Target sequence, a DUF2007 domain-containing protein from Bacteroidota: MENENWVKVFSSNQEYLVEITKSILQDEDIDAVIINKKDSAYLFGECELYVEKENALVALNLISKIESE

Starting nanobody sequence: QVQLVESGGGSVQAGGSLRLSCAASGSDLRKYNFGWFRQAPGKEREGVAALIAVDGSTYYANSVKGRFTVSLDNAKNTVYLQMNSLKPEDTALYYCAARRFSLKITIKPEKYSYWGQGTQVTVSA

A model of the two together, with the target as the first chain:
């Protein structure tokens, strides 16, 4: 896995939103990875969604439609 | 691709009730927002109710608020419209529609991409 090529495009404390967002990106052939930071012992953190850098602008555009359209 | 099939339409006297069903297939319902729309002869299609499948949020047109209830049965992949206290002005062809999931709930028909063929509701005086 090329970690320096992955960028965060979405996060939420509601895990189901991150899972649905990942599924929508994958329908558009964008590989996405979830990192669940809510398992932290520090009482906070979010579930985060990452894509490869070359897909970030397309992913952000799709995500903006989920949030506003 | 989600596919939608409505059922449950019919004729009823004013004050009566009907429950419309919308069977959804071909995709995970959590990926969609659903709406009910209606079109009377000579009128434009108008939004009646909408539901965000993933969190259960609903919205209603003012003309049906308090009388109609939209709901989802995840086990049956079916969206319902319970219509109570029906009036002659509720007579229309009723459509189920879907759009890709959004946090913004809407009953604007132009925002919806997938449509059923409709079921007729006729309310006599």
């Amino acid at each position: 896995m090329e970690n320096e090529n992955w960028v965060k495009v979405f996060s939420s404390n509601q895990e189901y939103l991150v899972e649905i967002t990942k599924s929508i990106l994958q329908d558009e052939d964008i590989d996405a990875v979830i990192i669940n930071k809510k398992d932290s012992a520090y009482l906070f953190g979010e579930c985060e969604l990452y894509v490869e850098k070359e897909n970030a602008l397309v992913a952000l555009n799709l995500i903006s439609k989920i949030e506003s359209e | 691709q989600v596919q939608l099939v409505e059922s449950g339409g019919g004729s009823v006297q004013a004050g009566g009730s009907l429950r419309l069903s919308c069977a959804a297939s071909g995709s995970d319902l959590r990926k969609y927002n659903f709406g009910w729309f209606r079109q009377a002869p000579g009128k434009e299609r108008e939004g009646v109710a909408a539901l965000i499948a993933v969190d259960g949020s609903t919205y209603y047109a003012n003309s049906v608020k308090g009388r109609f209830t939209v709901s989802l049965d995840n086990a049956k992949n079916t969206v319902y419209l319970q219509m109570n206290s029906l009036k002659p002005e509720d007579t229309a062809l009723y459509y189920c529609a879907a759009r890709r999931f959004s946090l913004k709930i809407t009953i604007k028909p132009e925002k919806y991409s997938y449509w059923g063929q409709g079921t007729q509701v006729t309310v006599s005086a």

The site is mostly helical. It offers a hydrophobic patch (target Tyr16, Leu17, Ile20, Ile24 and Ile66), along with polar Ser23, acidic Asp27 and the chain's last residue, Glu69. The binder starts with CDR1 Lys31 on target Ser23 and Asp27, CDR2 Val54 on target Tyr16 and Ile20, and CDR3 across the patch and the target's tail.

Numbering runs sequentially along each chain and follows no antibody scheme. All structures and binding effects here are computed predictions, with no experimental measurements behind them.

## Step 1: Position 55

What does Asp55Leu, in CDR2, do to the starting design?

Result: It scores about the same and is not kept. Leucine rests against target Tyr16, which aspartate only grazes, but this extra nonpolar contact brings no predicted gain.

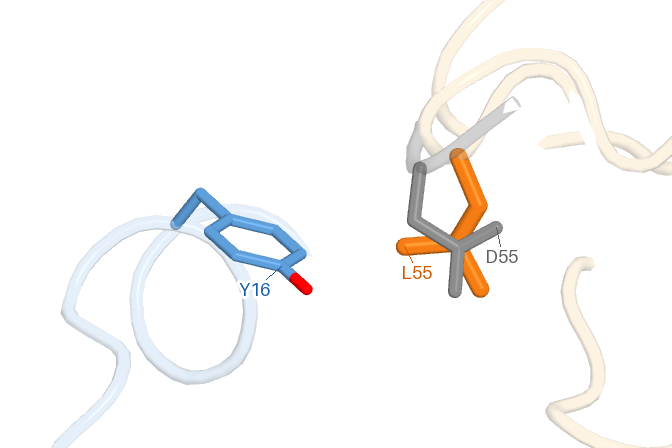
Asp55Leu beside target Tyr16, with the old side chain gray, the new one orange and the target blue. Throughout, dashed lines are the polar contacts of just the one model drawn; the text goes by what most predictions agree on, which may be fewer bonds.

## Step 2: Positions 55 and 99

How does Asp55Leu/Arg99Lys compare?

Result: The pair scores roughly level with the start, which stays in place. Leu55 again meets target Tyr16. In CDR3, lysine preserves arginine's positive charge and its hydrogen bond to the target Glu69 backbone. Binder Ser102 also gains packing and a hydrogen bond there, without evident benefit.

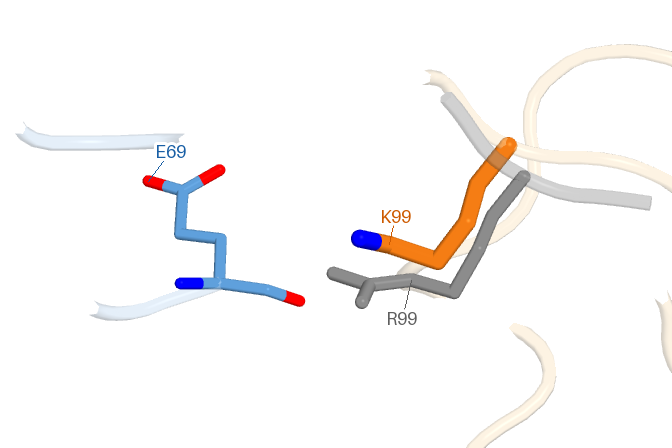
Arg99Lys beside target Glu69.

## Step 3: Positions 30 and 55

What if a CDR1 change is included, as Arg30Gln/Asp55Leu?

Result: This scores below the start. The original side chains only brush target Ile20 and Tyr16, respectively, and the variant cannot be placed reliably. Since Asp55Leu alone is neutral here, suspicion falls on Arg30Gln, though the contacts do not show why.

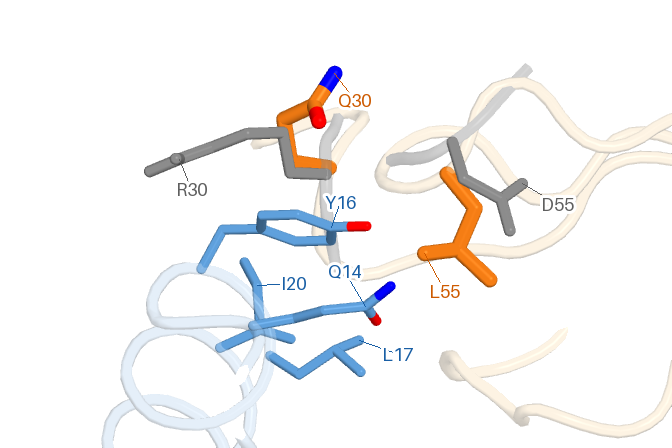
Arg30Gln/Asp55Leu with target Gln14, Tyr16, Leu17 and Ile20.

## Step 4: Positions 101 and 102

What comes of shrinking two CDR3 side chains with Phe101Leu/Ser102Gly?

Result: The pair is expected to help, and becomes the best design so far. Phe101 spans target Leu17, Ile20, Ile24 and Ile66, whereas leucine keeps only the last two. Glycine gives up serine's packing and hydrogen bond at target Ile66, and binder Arg99 loses its hydrogen bond to target Glu69.

In exchange, binder Lys31 settles against target Ser23 and Ile24, and binder Asp55 against target Tyr16. A less bulky CDR3 may let the other loops sit closer, but neither change can be credited alone.

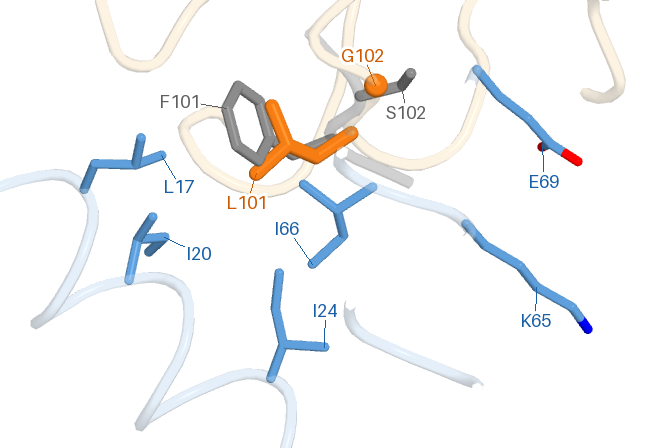
Phe101Leu/Ser102Gly with target Leu17, Ile20, Ile24, Lys65, Ile66 and Glu69.

## Step 5: Positions 30 and 99

What happens when Arg30Phe/Arg99Leu makes two charged positions hydrophobic?

Result: It scores far below the step 4 design. In that design, Arg30 lies against target Ile20 and Arg99 forms a salt bridge with target Glu69. Leucine cannot make that bridge, but the variant has no dependable pose to reveal which change matters.

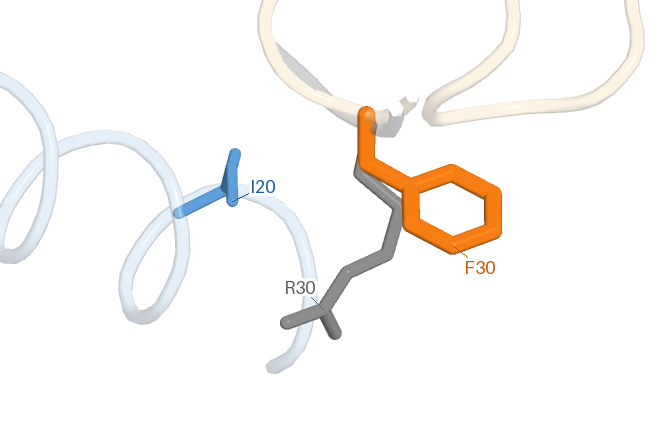
Arg30Phe near target Ile20, with the variant laid onto the earlier design's pose.

## Step 6: Position 55

How does Asp55Leu fare on the step 4 design?

Result: It scores far above that design and is carried forward. Aspartate's packing on target Tyr16 gives way to light leucine contacts with target Gln14 and Leu17, while binder Val54 gains packing on Leu17.

Removing a charge beside a hydrophobic patch may help, although these modest shifts hardly explain so large a gain. The same change is neutral in step 1, so its value depends on the rest of the binder.

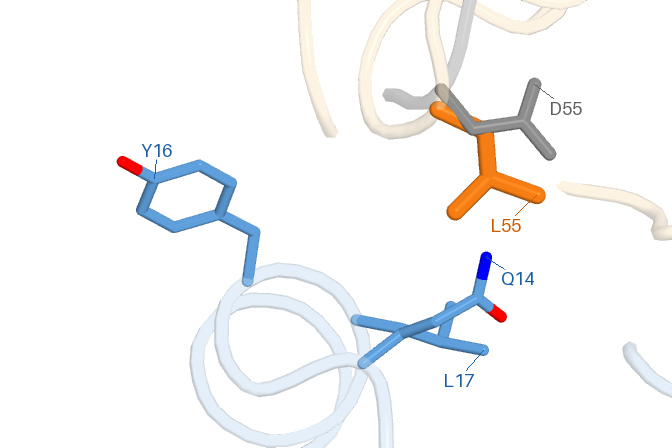
Asp55Leu with target Gln14, Tyr16 and Leu17.

## Step 7: Position 99

What does Arg99Lys do by itself?

Result: Little difference is predicted, so arginine stays. Its salt bridge with target Glu69 dwindles to a glancing lysine contact, suggesting that this bridge is dispensable.

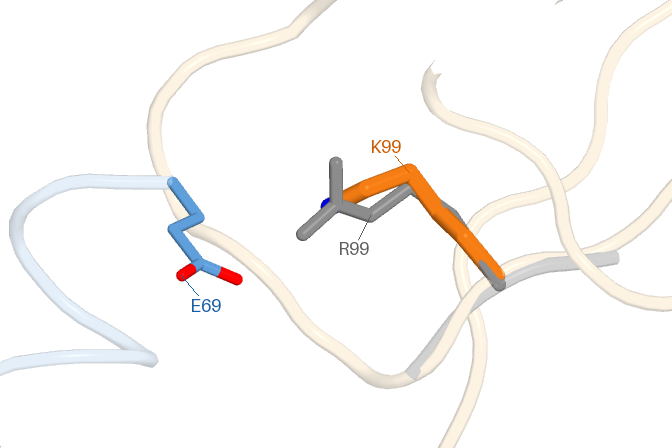
Arg99Lys next to target Glu69.

## Step 8: Position 108

Does Lys108Asn, farther along CDR3, make a difference?

Result: The design scores about the same, and the change is dropped. Neither side chain keeps a steady hold on the target, which may be why losing the charge matters little.

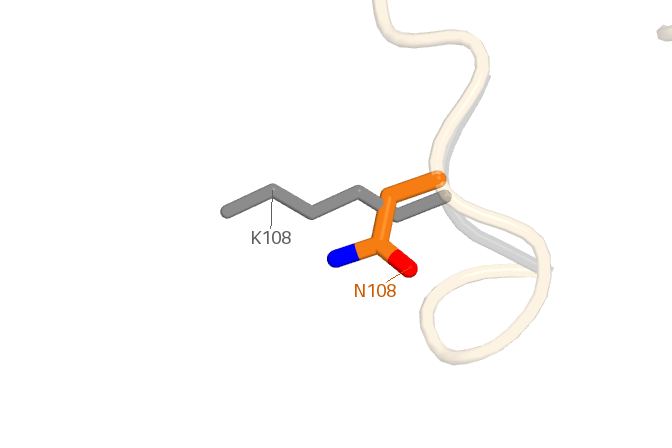
Lys108Asn, with no target residue close enough to draw.

## Step 9: Positions 31 and 101

What is the effect of Lys31Arg/Leu101Gln?

Result: It is expected to hurt greatly relative to the step 6 design. Lys31 hydrogen-bonds to target Ser23 and pairs with target Asp27, while Leu101 covers target Ile24 and Ile66. No reliable arrangement emerges for the variant. Bulkier arginine may fit poorly, polar glutamine may suit the isoleucines badly, or both.

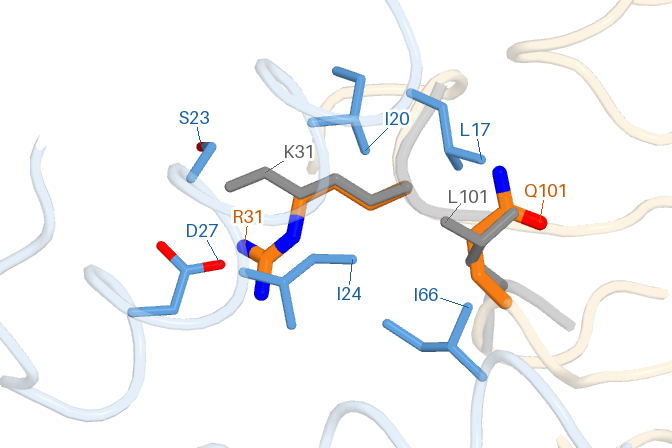
Lys31Arg/Leu101Gln laid onto the earlier pose, with target Leu17, Ile20, Ser23, Ile24, Asp27 and Ile66.

## Step 10: Positions 99 and 104

How does the design respond to Arg99His/Lys104Thr?

Result: It falls far below the best design so far. Both original residues engage target Glu69, Arg99 by a salt bridge and Lys104 by packing and a backbone hydrogen bond. The variant's placement is uncertain, but reduced positive charge near the acidic tail is a plausible cause.

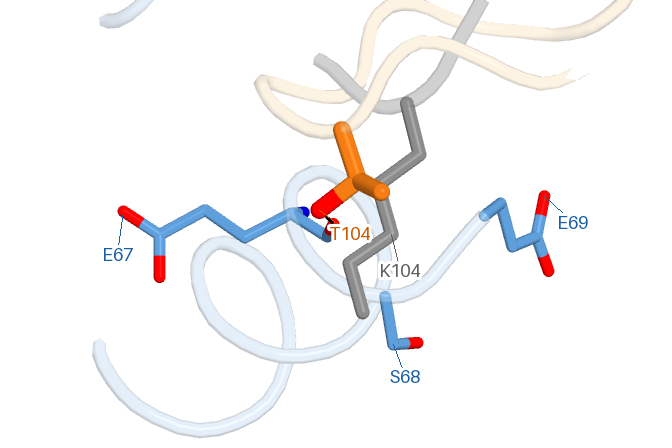
Lys104Thr with target Glu67, Ser68 and Glu69.

## Step 11: Positions 29 and 99

What about two conservative changes, Leu29Ile/Arg99Lys?

Result: Together they score above the step 6 design, and both are kept. Neither leucine nor isoleucine at CDR1 position 29 touches the target consistently, and Lys99 again trades the salt bridge to target Glu69 for a faint contact. Because Arg99Lys alone is neutral, Ile29 probably contributes, perhaps by shaping its loop. The contacts do not explain the gain.

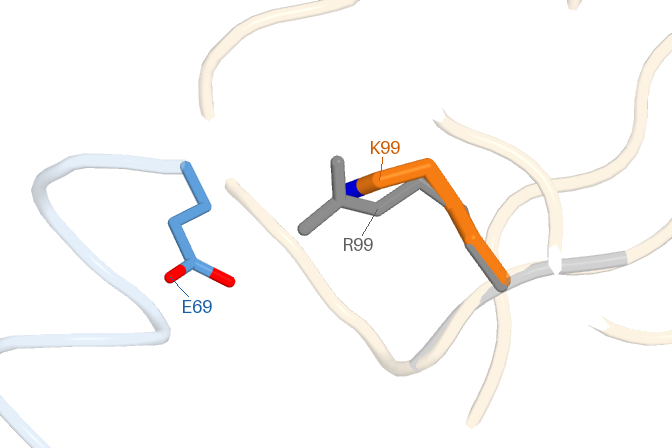
Arg99Lys alongside target Glu69.

## Step 12: Position 103

What follows from Leu103Arg in CDR3?

Result: The variant scores far below the step 11 design. Arginine retains the backbone hydrogen bond with target Ile66 and the packing on Ile66 and Glu67, but loses target Leu17. The likely cost is replacing a hydrophobic contact with a charge beside the nonpolar patch.

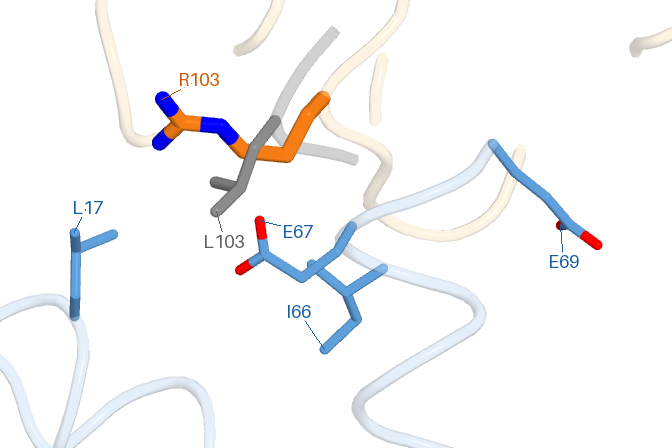
Leu103Arg with target Leu17, Ile66, Glu67 and Glu69.

## Step 13: Position 101

How does an aromatic ring fare, with Leu101Tyr?

Result: It is expected to hurt, so leucine remains. Tyrosine still covers target Ile24 and Ile66, but binder Val54 loses target Ile20, binder Leu103 loses target Leu17, and binder Arg100 loses its salt bridge to target Glu69. The ring may displace its neighbors, which would agree with step 4.

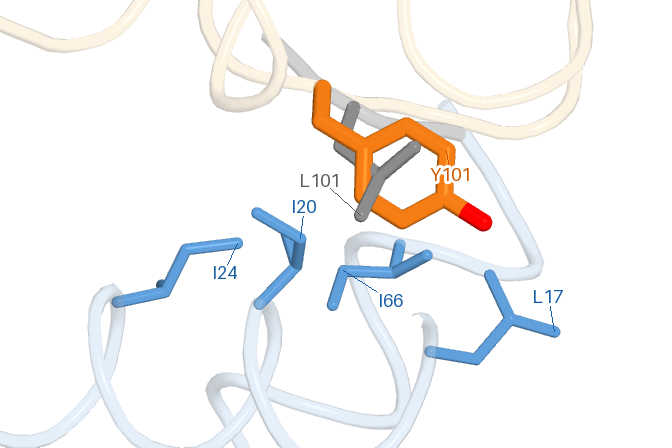
Leu101Tyr with target Leu17, Ile20, Ile24 and Ile66.

## Step 14: Positions 30 and 103

What do two glutamines do, in Arg30Gln/Leu103Gln?

Result: This scores far below the best design so far and yields no trustworthy pose. Beforehand, Arg30 leans on target Ile20, and Leu103 on target Leu17, Ile66 and Glu67. Glutamine may replace that packing poorly at either position, consistent with steps 3 and 12.

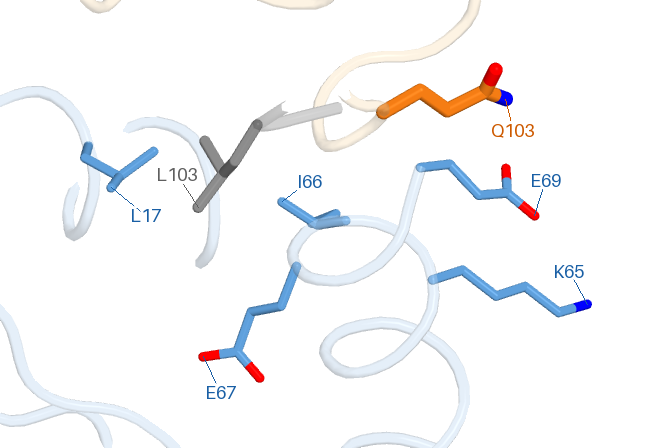
Leu103Gln laid onto the earlier pose, with target Leu17, Lys65, Ile66, Glu67 and Glu69.

## Step 15: Positions 100 and 102

What if Arg100Tyr/Gly102Arg moves a positive charge along CDR3?

Result: It is expected to hurt considerably. Arg100 pairs with target Glu69, despite lying near positively charged target Lys65, whereas tyrosine makes no lasting contact. Arg102 hydrogen-bonds to the Lys65 backbone and lies along the target's tail, while binder Lys104 shifts its backbone bond from target Glu69 to Ser68. The added contacts may not repay the lost salt bridge and the rearrangement.

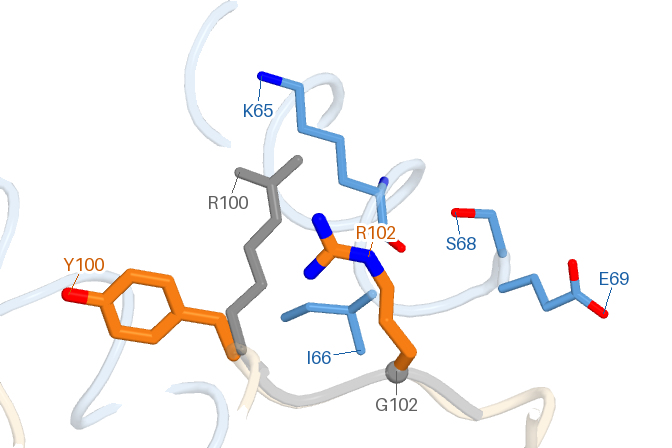
Arg100Tyr/Gly102Arg with target Lys65, Ile66, Ser68 and Glu69.

## Step 16: Positions 54 and 102

Where does Val54Thr/Gly102Lys leave the design?

Result: It scores far below the best design so far, with its position on the target unresolved. Val54 nestles among target Tyr16, Leu17 and Ile20, and Gly102 skims target Ile66 and Glu69. Threonine's hydroxyl may be unwelcome on that hydrophobic surface, and lysine may crowd the tail. Their effects cannot be separated.

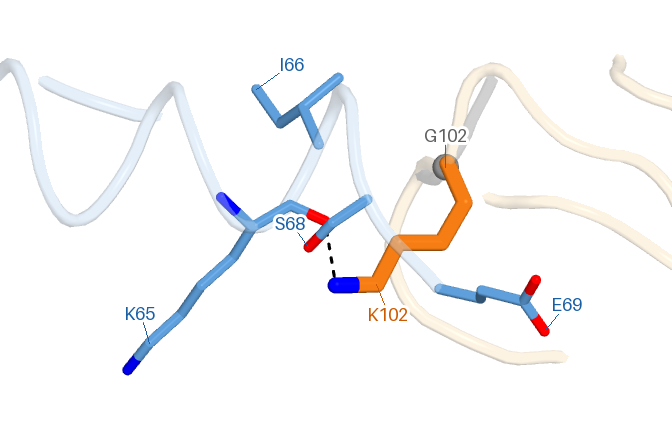
Gly102Lys with target Lys65, Ile66, Ser68 and Glu69.

## What the predictions favor

The best design overall comes from step 11: QVQLVESGGGSVQAGGSLRLSCAASGSDIRKYNFGWFRQAPGKEREGVAALIAVLGSTYYANSVKGRFTVSLDNAKNTVYLQMNSLKPEDTALYYCAAKRLGLKITIKPEKYSYWGQGTQVTVSA

It carries Leu29Ile/Asp55Leu/Arg99Lys/Phe101Leu/Ser102Gly and scores far above the start, with moderate confidence in its modelled interface.

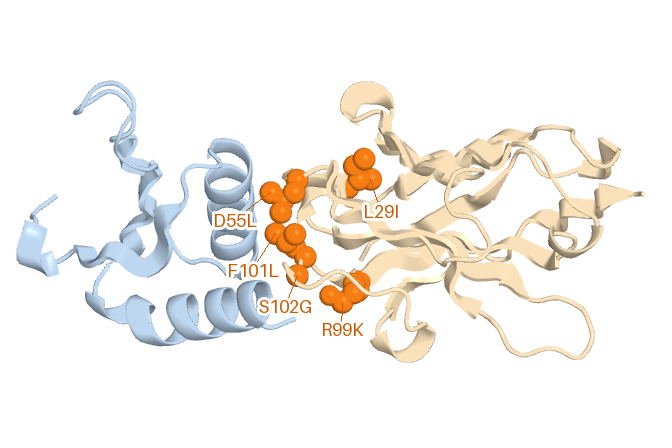
The final complex, with the target pale blue, the binder pale orange and side chains that differ from the start as orange spheres.

The predictions favor modestly sized aliphatic side chains on the hydrophobic patch: Val54 against target Tyr16, Leu17 and Ile20, Leu101 against target Ile24 and Ile66, and Leu103 against target Leu17 and Ile66. Binder Leu55 is expected to help once Leu101 and Gly102 are present, and Ile29 is favored together with Lys99.

Around this core, they favor keeping long, positive side chains: Arg30 on target Ile20, Lys31 at target Ser23 and Asp27, and Arg100 and Lys104 at target Glu69. Binder positions 103 and 104 also supply backbone hydrogen bonds, and position 99 accepts arginine or lysine.

They disfavor arginine at binder position 103 and tyrosine at 101. Polar replacements at 54, 101 or 103, long positive side chains at 102, and removal of the surrounding positive charges also look risky, though that evidence comes only from paired changes.